The starting design is a nanobody that lies against the helices of its target, a DUF2188 domain-containing protein from Bacillota, using all three CDRs and part of its framework.

Target: MPWTMNDYPNTWKNFDELERKKAIDIGNAMLKDGYKEGDVIPIATQQAKDWYKDATKDELDELKHKHITQHQKDQSANPKLNDENVHVYFEDDEWKVKTEGAKQASDTFEKKADATKRAQDIADNRGTKVIEHNKNETS

Starting nanobody: QLQLVESGGGLVQAGGSMRLSCAASGSISNNVDGWHRQAPGKQRELVAAIAGDIKAMDDSVKGRFTISRDNTKNTVYLQMNSLKVEDTAVYYCARREYGPLGYEKYWGQGTQVTVSS

Here is the predicted structure of the unmutated complex.
Amino acid sequence: MPWTMNDYPNTWKNFDELERKKAIDIGNAMLKDGYKEGDVIPIATQQAKDWYKDATKDELDELKHKHITQHQKDQSANPKLNDENVHVYFEDDEWKVKTEGAKQASDTFEKKADATKRAQDIADNRGTKVIEHNKNETS
Amino acid sequence: QLQLVESGGGLVQAGGSMRLSCAASGSISNNVDGWHRQAPGKQRELVAAIAGDIKAMDDSVKGRFTISRDNTKNTVYLQMNSLKVEDTAVYYCARREYGPLGYEKYWGQGTQVTVSS
């Protein structure tokens, strides 16, 4: 079960608030990857402490305004769901193709059909799936 | 642009040893690195992770495999001892690091490990 600022391990009880928020964010991502809680807590603890020690004012402000999201794993709905699935989504009046975990869209198209075709080619080459998003979804 | 390149796979007899390497481009940061594997007809599964001084090993490989990282070379290693036929798989290096879309995961292209009896 993913953690929140209201429901987190006792290990993080005495952390500064932003230190704890960072630990939760790291920890939830690792839980999504399939790590056990017993392995996750020590790693997220060390990574958050190391990050917080050297964090700049800009980094702290960015984290302060970040909403912690659930890094939910959906293994039952996608048996090939790895971190390399390919997303098709609409943003800035364009259809975009992006590999899960990528920093930027790899391809941009005017038509959804073209974006879907490209995404399917990429996913087929990797043995993963295409995840299509409706135009009305928040980008 | 982060690249992860695995090497060191090949054919090894059961009971043998092998060391995999994963070279990463870019800078060392506060990141979680790991190894996953995928055997034919099976889903990709976690093998091991390393972050800073802390290591995690899947129960199936505890006592046989060791993960390590050389920060000067930006390289993660998986030392595999007492190999079994069931360890046969494509082994993938993965890294979690922060980017514009959150705590993003990146994959290498994999390296084949084949354990013969």

Numbering runs sequentially along each chain, not by an antibody scheme. CDR1 and CDR2 gather around target I43 and Q47, while the framework meets target Y35 and K36. CDR3 follows the target helix from K22 to D33, where binder R96 and K105 pair with the aspartate. All structures and outcomes here are computed predictions, plausible but untested by experiment.

The first variant, N30I/Y103H/E104Y/K105L, ranks worse than the start, which remains the reference. In CDR1, I30 extends its packing to target W51, and in CDR3, H103 gives up target I26 while hydrogen-bonding to D25. L105 cannot keep the salt bridge to target D33, a plausible cost, though the combined changes and a shifted pose obscure the cause.

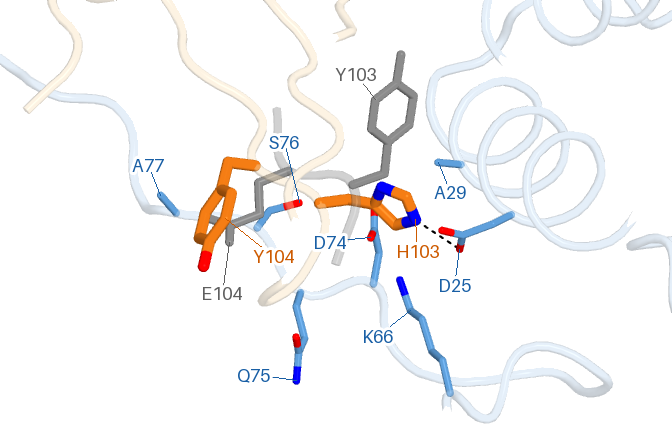
Y103H and E104Y near target D25, A29, Q75 and S76, with old side chains gray, new ones orange and target residues blue. These views use one predicted model apiece and draw its polar contacts as dashes; the discussion ignores those that don't recur across predictions.

G52V/L101N ranks about level with the reference and is not kept. Binder position 52, in CDR2, only grazes the target as glycine or valine, and position 101, in CDR3, finds no lasting partner as leucine or asparagine.

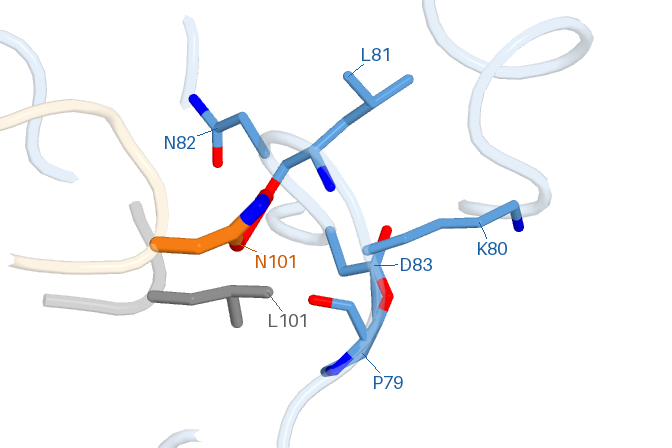
L101N, shown with the target stretch from P79 to D83.

With Y98F/L101V, both in CDR3, the modelled interface improves, and this becomes the reference. Binder Y98 hydrogen-bonds to target K22 and D25. Lacking the hydroxyl, F98 holds K22 through its backbone and lies against target I26, M30 and Q47, a largely nonpolar patch that may suit a plain ring. V101 only brushes target E62, but the binder resettles, so the gain belongs to the pair.

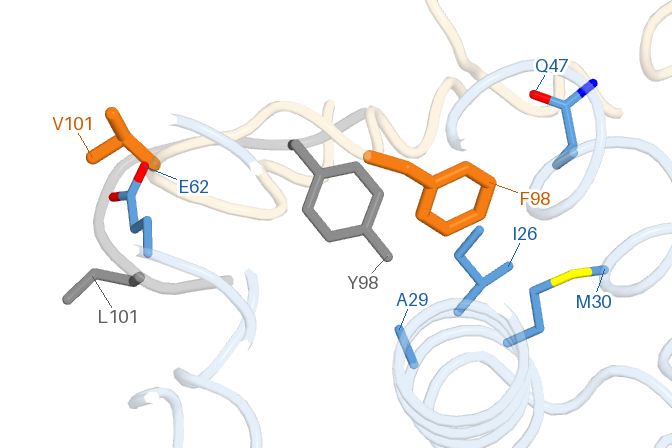
Y98F and L101V with target I26, A29, M30, Q47 and E62.

A51T/P100H is expected to be a weaker binder. T51 in CDR2 gains a hydrogen bond to target Q47, and H100 in CDR3 gains one to target E59. Meanwhile binder N30 loses its own bond to Q47 and binder V32 leaves target M30, so the new polar contacts may come at the expense of CDR1's fit.

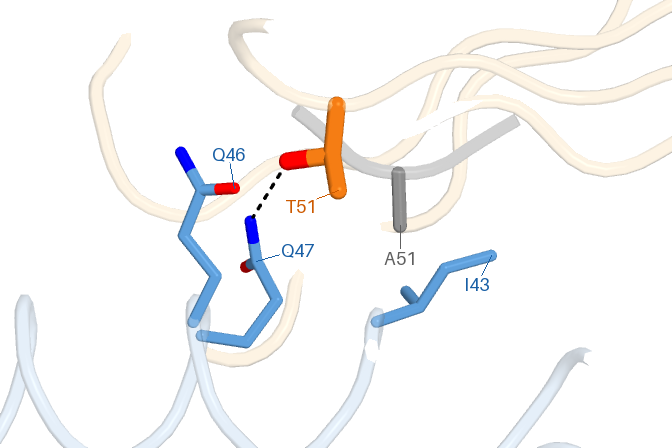
A51T beside target I43, Q46 and Q47.

The modelled interface deteriorates sharply with N31L/I54F/Y103Q/Y106M. Binder L31 and F54 keep their predecessors' contacts, and position 106 stays clear of the target. The conspicuous loss is at 103: glutamine still bonds to target D25 but gives up the tyrosine's bond to K22 and its packing across D25, I26, A29 and H71. A flexible amide is probably a poor substitute for a ring here.

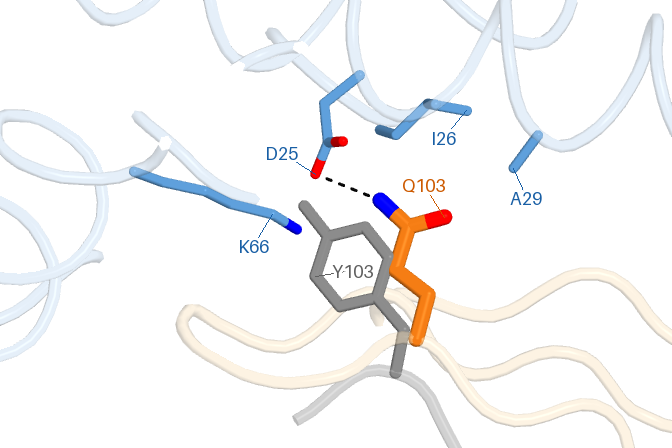
Y103Q with target D25, I26, A29 and K66.

N31A/G99R ranks better and is carried forward as the reference. Binder residue 31 bonds to target Q47 through its backbone, which alanine can also do. In CDR3, where glycine hardly reaches the target, R99 lies against target W51 and forms a salt bridge with E59. Arginine's long stem and charged tip suit an aromatic ring beside an acid, making it the likelier contributor.

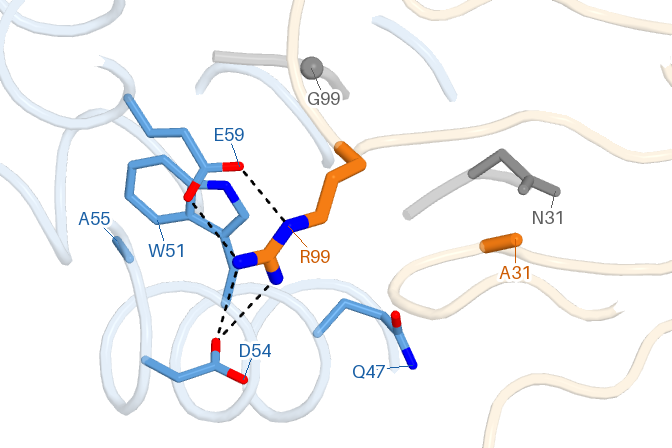
G99R and N31A with target Q47, W51, D54 and E59.

N30I/Y103H is expected to be a much weaker binder. I30 trades a hydrogen bond to the backbone of target Q47 for packing. The smaller H103 keeps target D25 and A29 but loses K22 and I26. Binder F98 also lets go of target K22, and binder D59 of target K36, suggesting a loosening well beyond the changed residues.

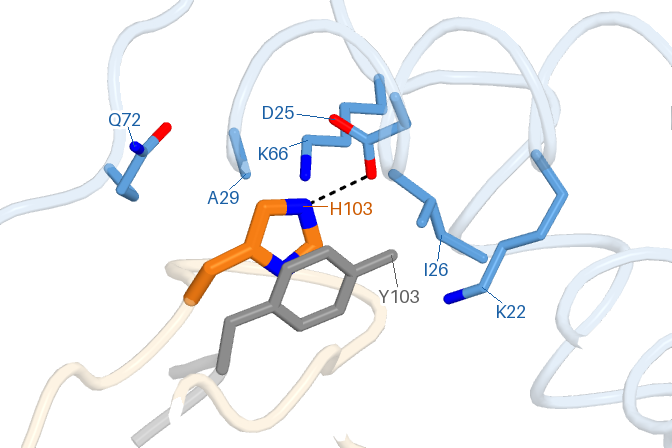
Y103H among target K22, D25, I26 and A29.

A51N/R99Y ranks far worse. Binder N51 adds a hydrogen bond to target Q47, while binder A31 loses its own. Y99 keeps neither the arginine's packing against target W51 nor its salt bridge to E59, so an aromatic ring appears unable to stand in for the long cation.

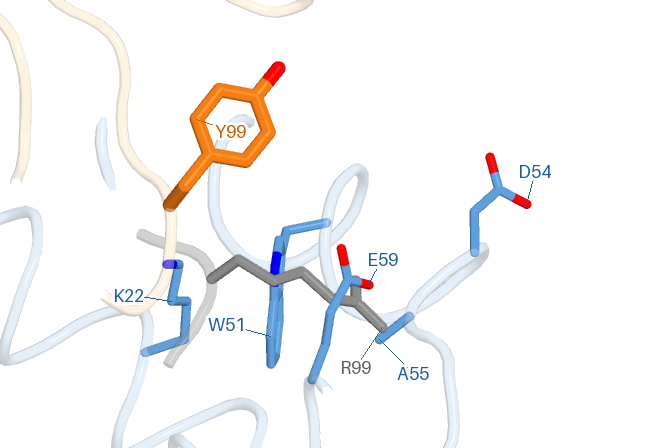
R99Y with target K22, W51, D54 and E59.

N30I/A31Y/P100G/Y103H leaves the ranking essentially unchanged, and the reference stands. I30 rests on target Q47, D50 and W51, and Y31 keeps the backbone bond to Q47. H103 again loses target K22, but now the backbones of binder G100 and R99 bond to that lysine. Replacing rigid proline with glycine may let the loop compensate, although A31Y could also contribute.

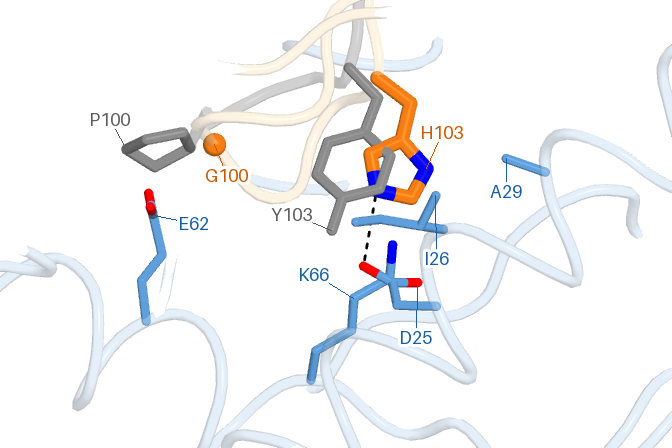
Y103H and P100G with target D25, I26, A29, E62 and K66.

With N30I/E97D the modelled interface is neither better nor worse, so the pair is set aside. I30 again exchanges a hydrogen bond for broader packing, perhaps an even trade. Binder position 97, in CDR3, has no stable target contact with either acid.

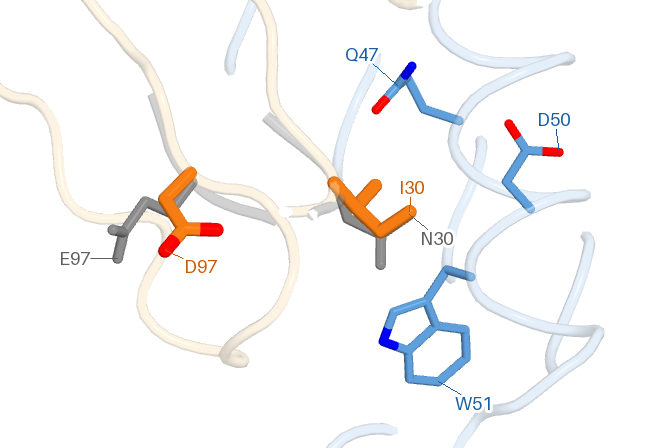
N30I and E97D, shown with target Q47, D50 and W51.

For E104R/K105L, the prediction is a much weaker binder. Binder position 104 has no steady partner before or after, whereas L105 loses the salt bridge and most of the packing with target D33. Binder F98 also slips from target K22 and M30. Losing the charge pair may unseat CDR3, though the charge reversal next door could matter too.

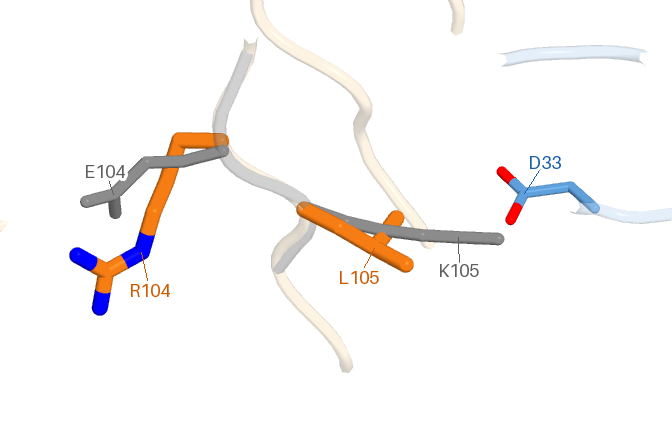
K105L and E104R with target D33.

R99S/K105L ranks worse than the reference. S99 is too short to reach target W51 or E59, and L105 touches target D33 without answering its charge. The pose holds, which points toward the lost local interactions, including backbone bonds from binder A31 and F98.

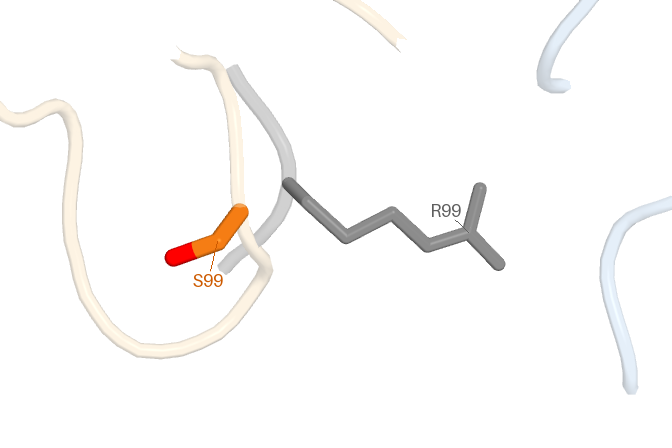
R99S, with no target residue near enough to be drawn.

The modelled interface deteriorates with Y103F/E104G. F103 still covers target D25, I26 and A29, but without a hydroxyl it bonds to neither K22 nor D25. Packing alone seems insufficient here, although glycine at 104, which makes no steady contact, might also loosen the loop.

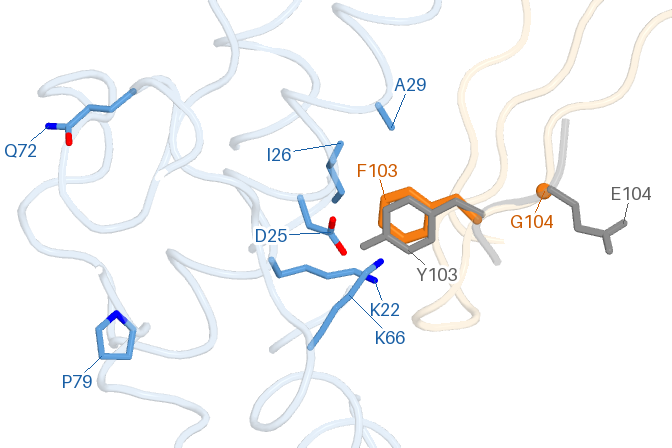
Y103F and E104G with target K22, D25, I26 and A29.

A56S/R99K ranks far worse. In CDR2, S56 sits against target D39 as the alanine does. K99 keeps the positive charge yet loses target W51 and E59, merely skimming K22. The site probably depends on arginine's reach and flat guanidinium group as well as its charge.

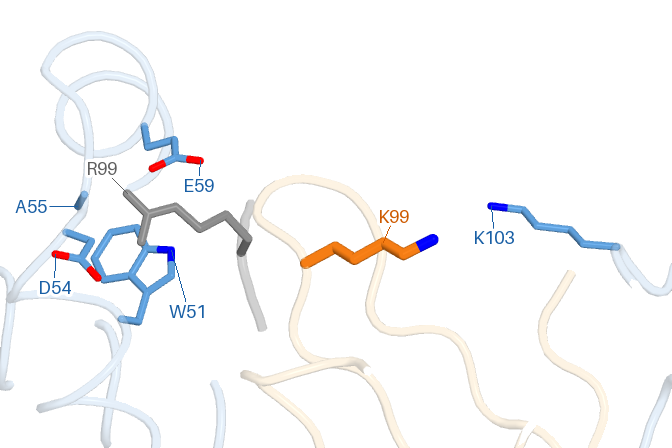
R99K with target W51, D54, A55 and E59.

N30I/K105L is expected to bind more weakly. I30 again swaps its hydrogen bond for packing, and L105 forfeits the salt bridge to target D33. Binder F98 and Y103 also lose some packing. Since N30I is tolerated alongside E97D, suspicion falls mainly on the missing lysine.

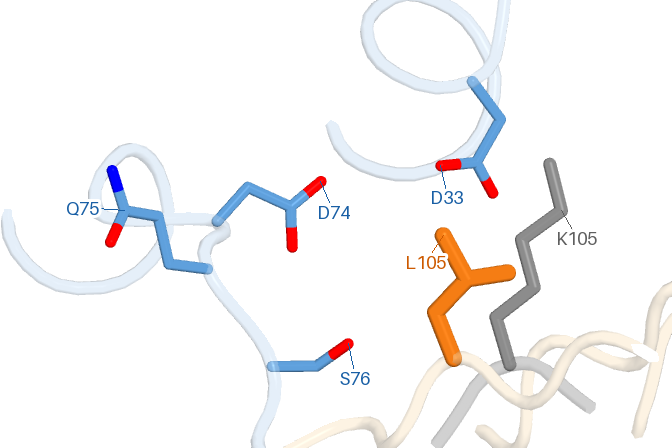
K105L with target D33, D74, Q75 and S76.

N30I/E97D/P100G/Y103H ranks better and becomes the reference. I30 lies across target Q47, D50 and W51, H103 bonds to target D25, and D97 still has no steady partner. The backbones of binder G100 and R99 engage target K22, while binder F98 gains target A29 and binder V101 reaches target L63. Because N30I/Y103H alone ranks far worse, adding E97D/P100G makes the difference, plausibly by letting CDR3 reshape around the target lysine.

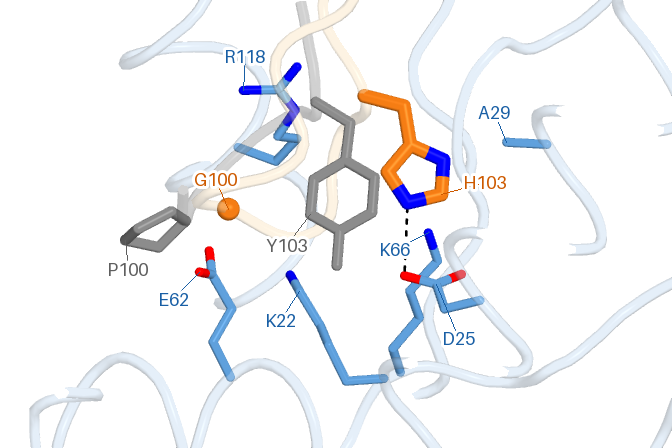
Y103H and P100G with target K22, D25, A29, E62, K66 and R118.

With D53L/I54Y/F98R/G102N, the modelled interface deteriorates badly. CDR2 contacts change little: L53 is off the target and Y54 keeps the isoleucine's partners. R98 leaves target A29 and M30 to pair with D33, and binder K105 loses its bridge to that aspartate, perhaps through competition. N102 also lacks the glycine's backbone bond to target R118.

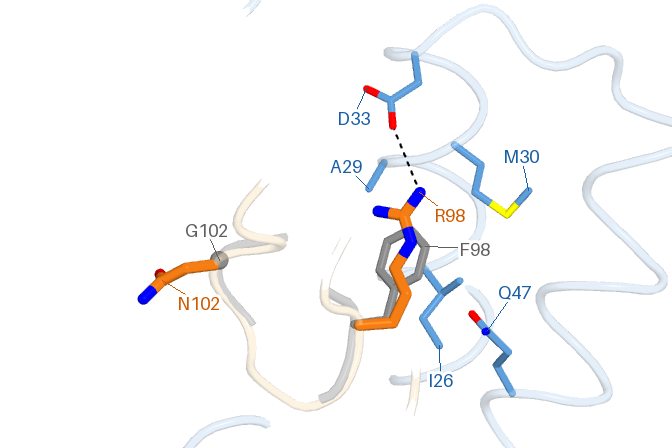
F98R and G102N with target I26, A29, M30, D33 and Q47.

The best design overall is therefore N30I/N31A/E97D/Y98F/G99R/P100G/L101V/Y103H. It ranks far better than the start, and its interface is predicted with confidence.

Final nanobody: QLQLVESGGGLVQAGGSMRLSCAASGSISIAVDGWHRQAPGKQRELVAAIAGDIKAMDDSVKGRFTISRDNTKNTVYLQMNSLKVEDTAVYYCARRDFRGVGHEKYWGQGTQVTVSS

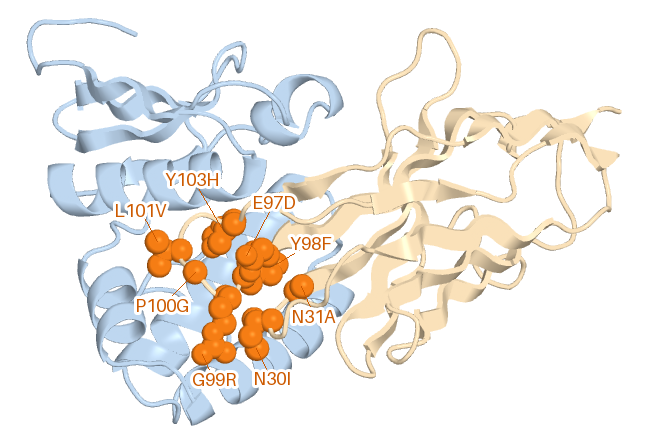
The final complex, with the target pale blue, the binder pale orange and side chains that differ from the start as orange spheres.

The predictions favor a binder whose CDR3 combines nonpolar packing with well-placed positive charges. That means phenylalanine at 98 against target I26, A29 and M30, arginine at 99 against target W51, D54 and E59, and lysine at 105 joining binder R96 at target D33. Binder position 103 does best with a ring that can hydrogen-bond to target D25: tyrosine, or histidine in designs that also carry G100. In the best design, the loop's backbone holds target K22, and binder V101 nestles among target E62, L63, K66 and F109.

Outside CDR3, the favored design has I30 on target W51 and a backbone bond from position 31 to target Q47, which survives several side chains. Binder A51 and I54 provide nonpolar cover for target I43, framework L46 and A49 meet target Y35, and framework D59 pairs with target K36.

Because the changes come in groups, individual preferences remain inferences. Still, the predictions argue against replacing binder R99, even with lysine, and against leucine at 105, arginine at 98, larger polar residues at 51, or a residue at 103 that offers only packing or only hydrogen bonding.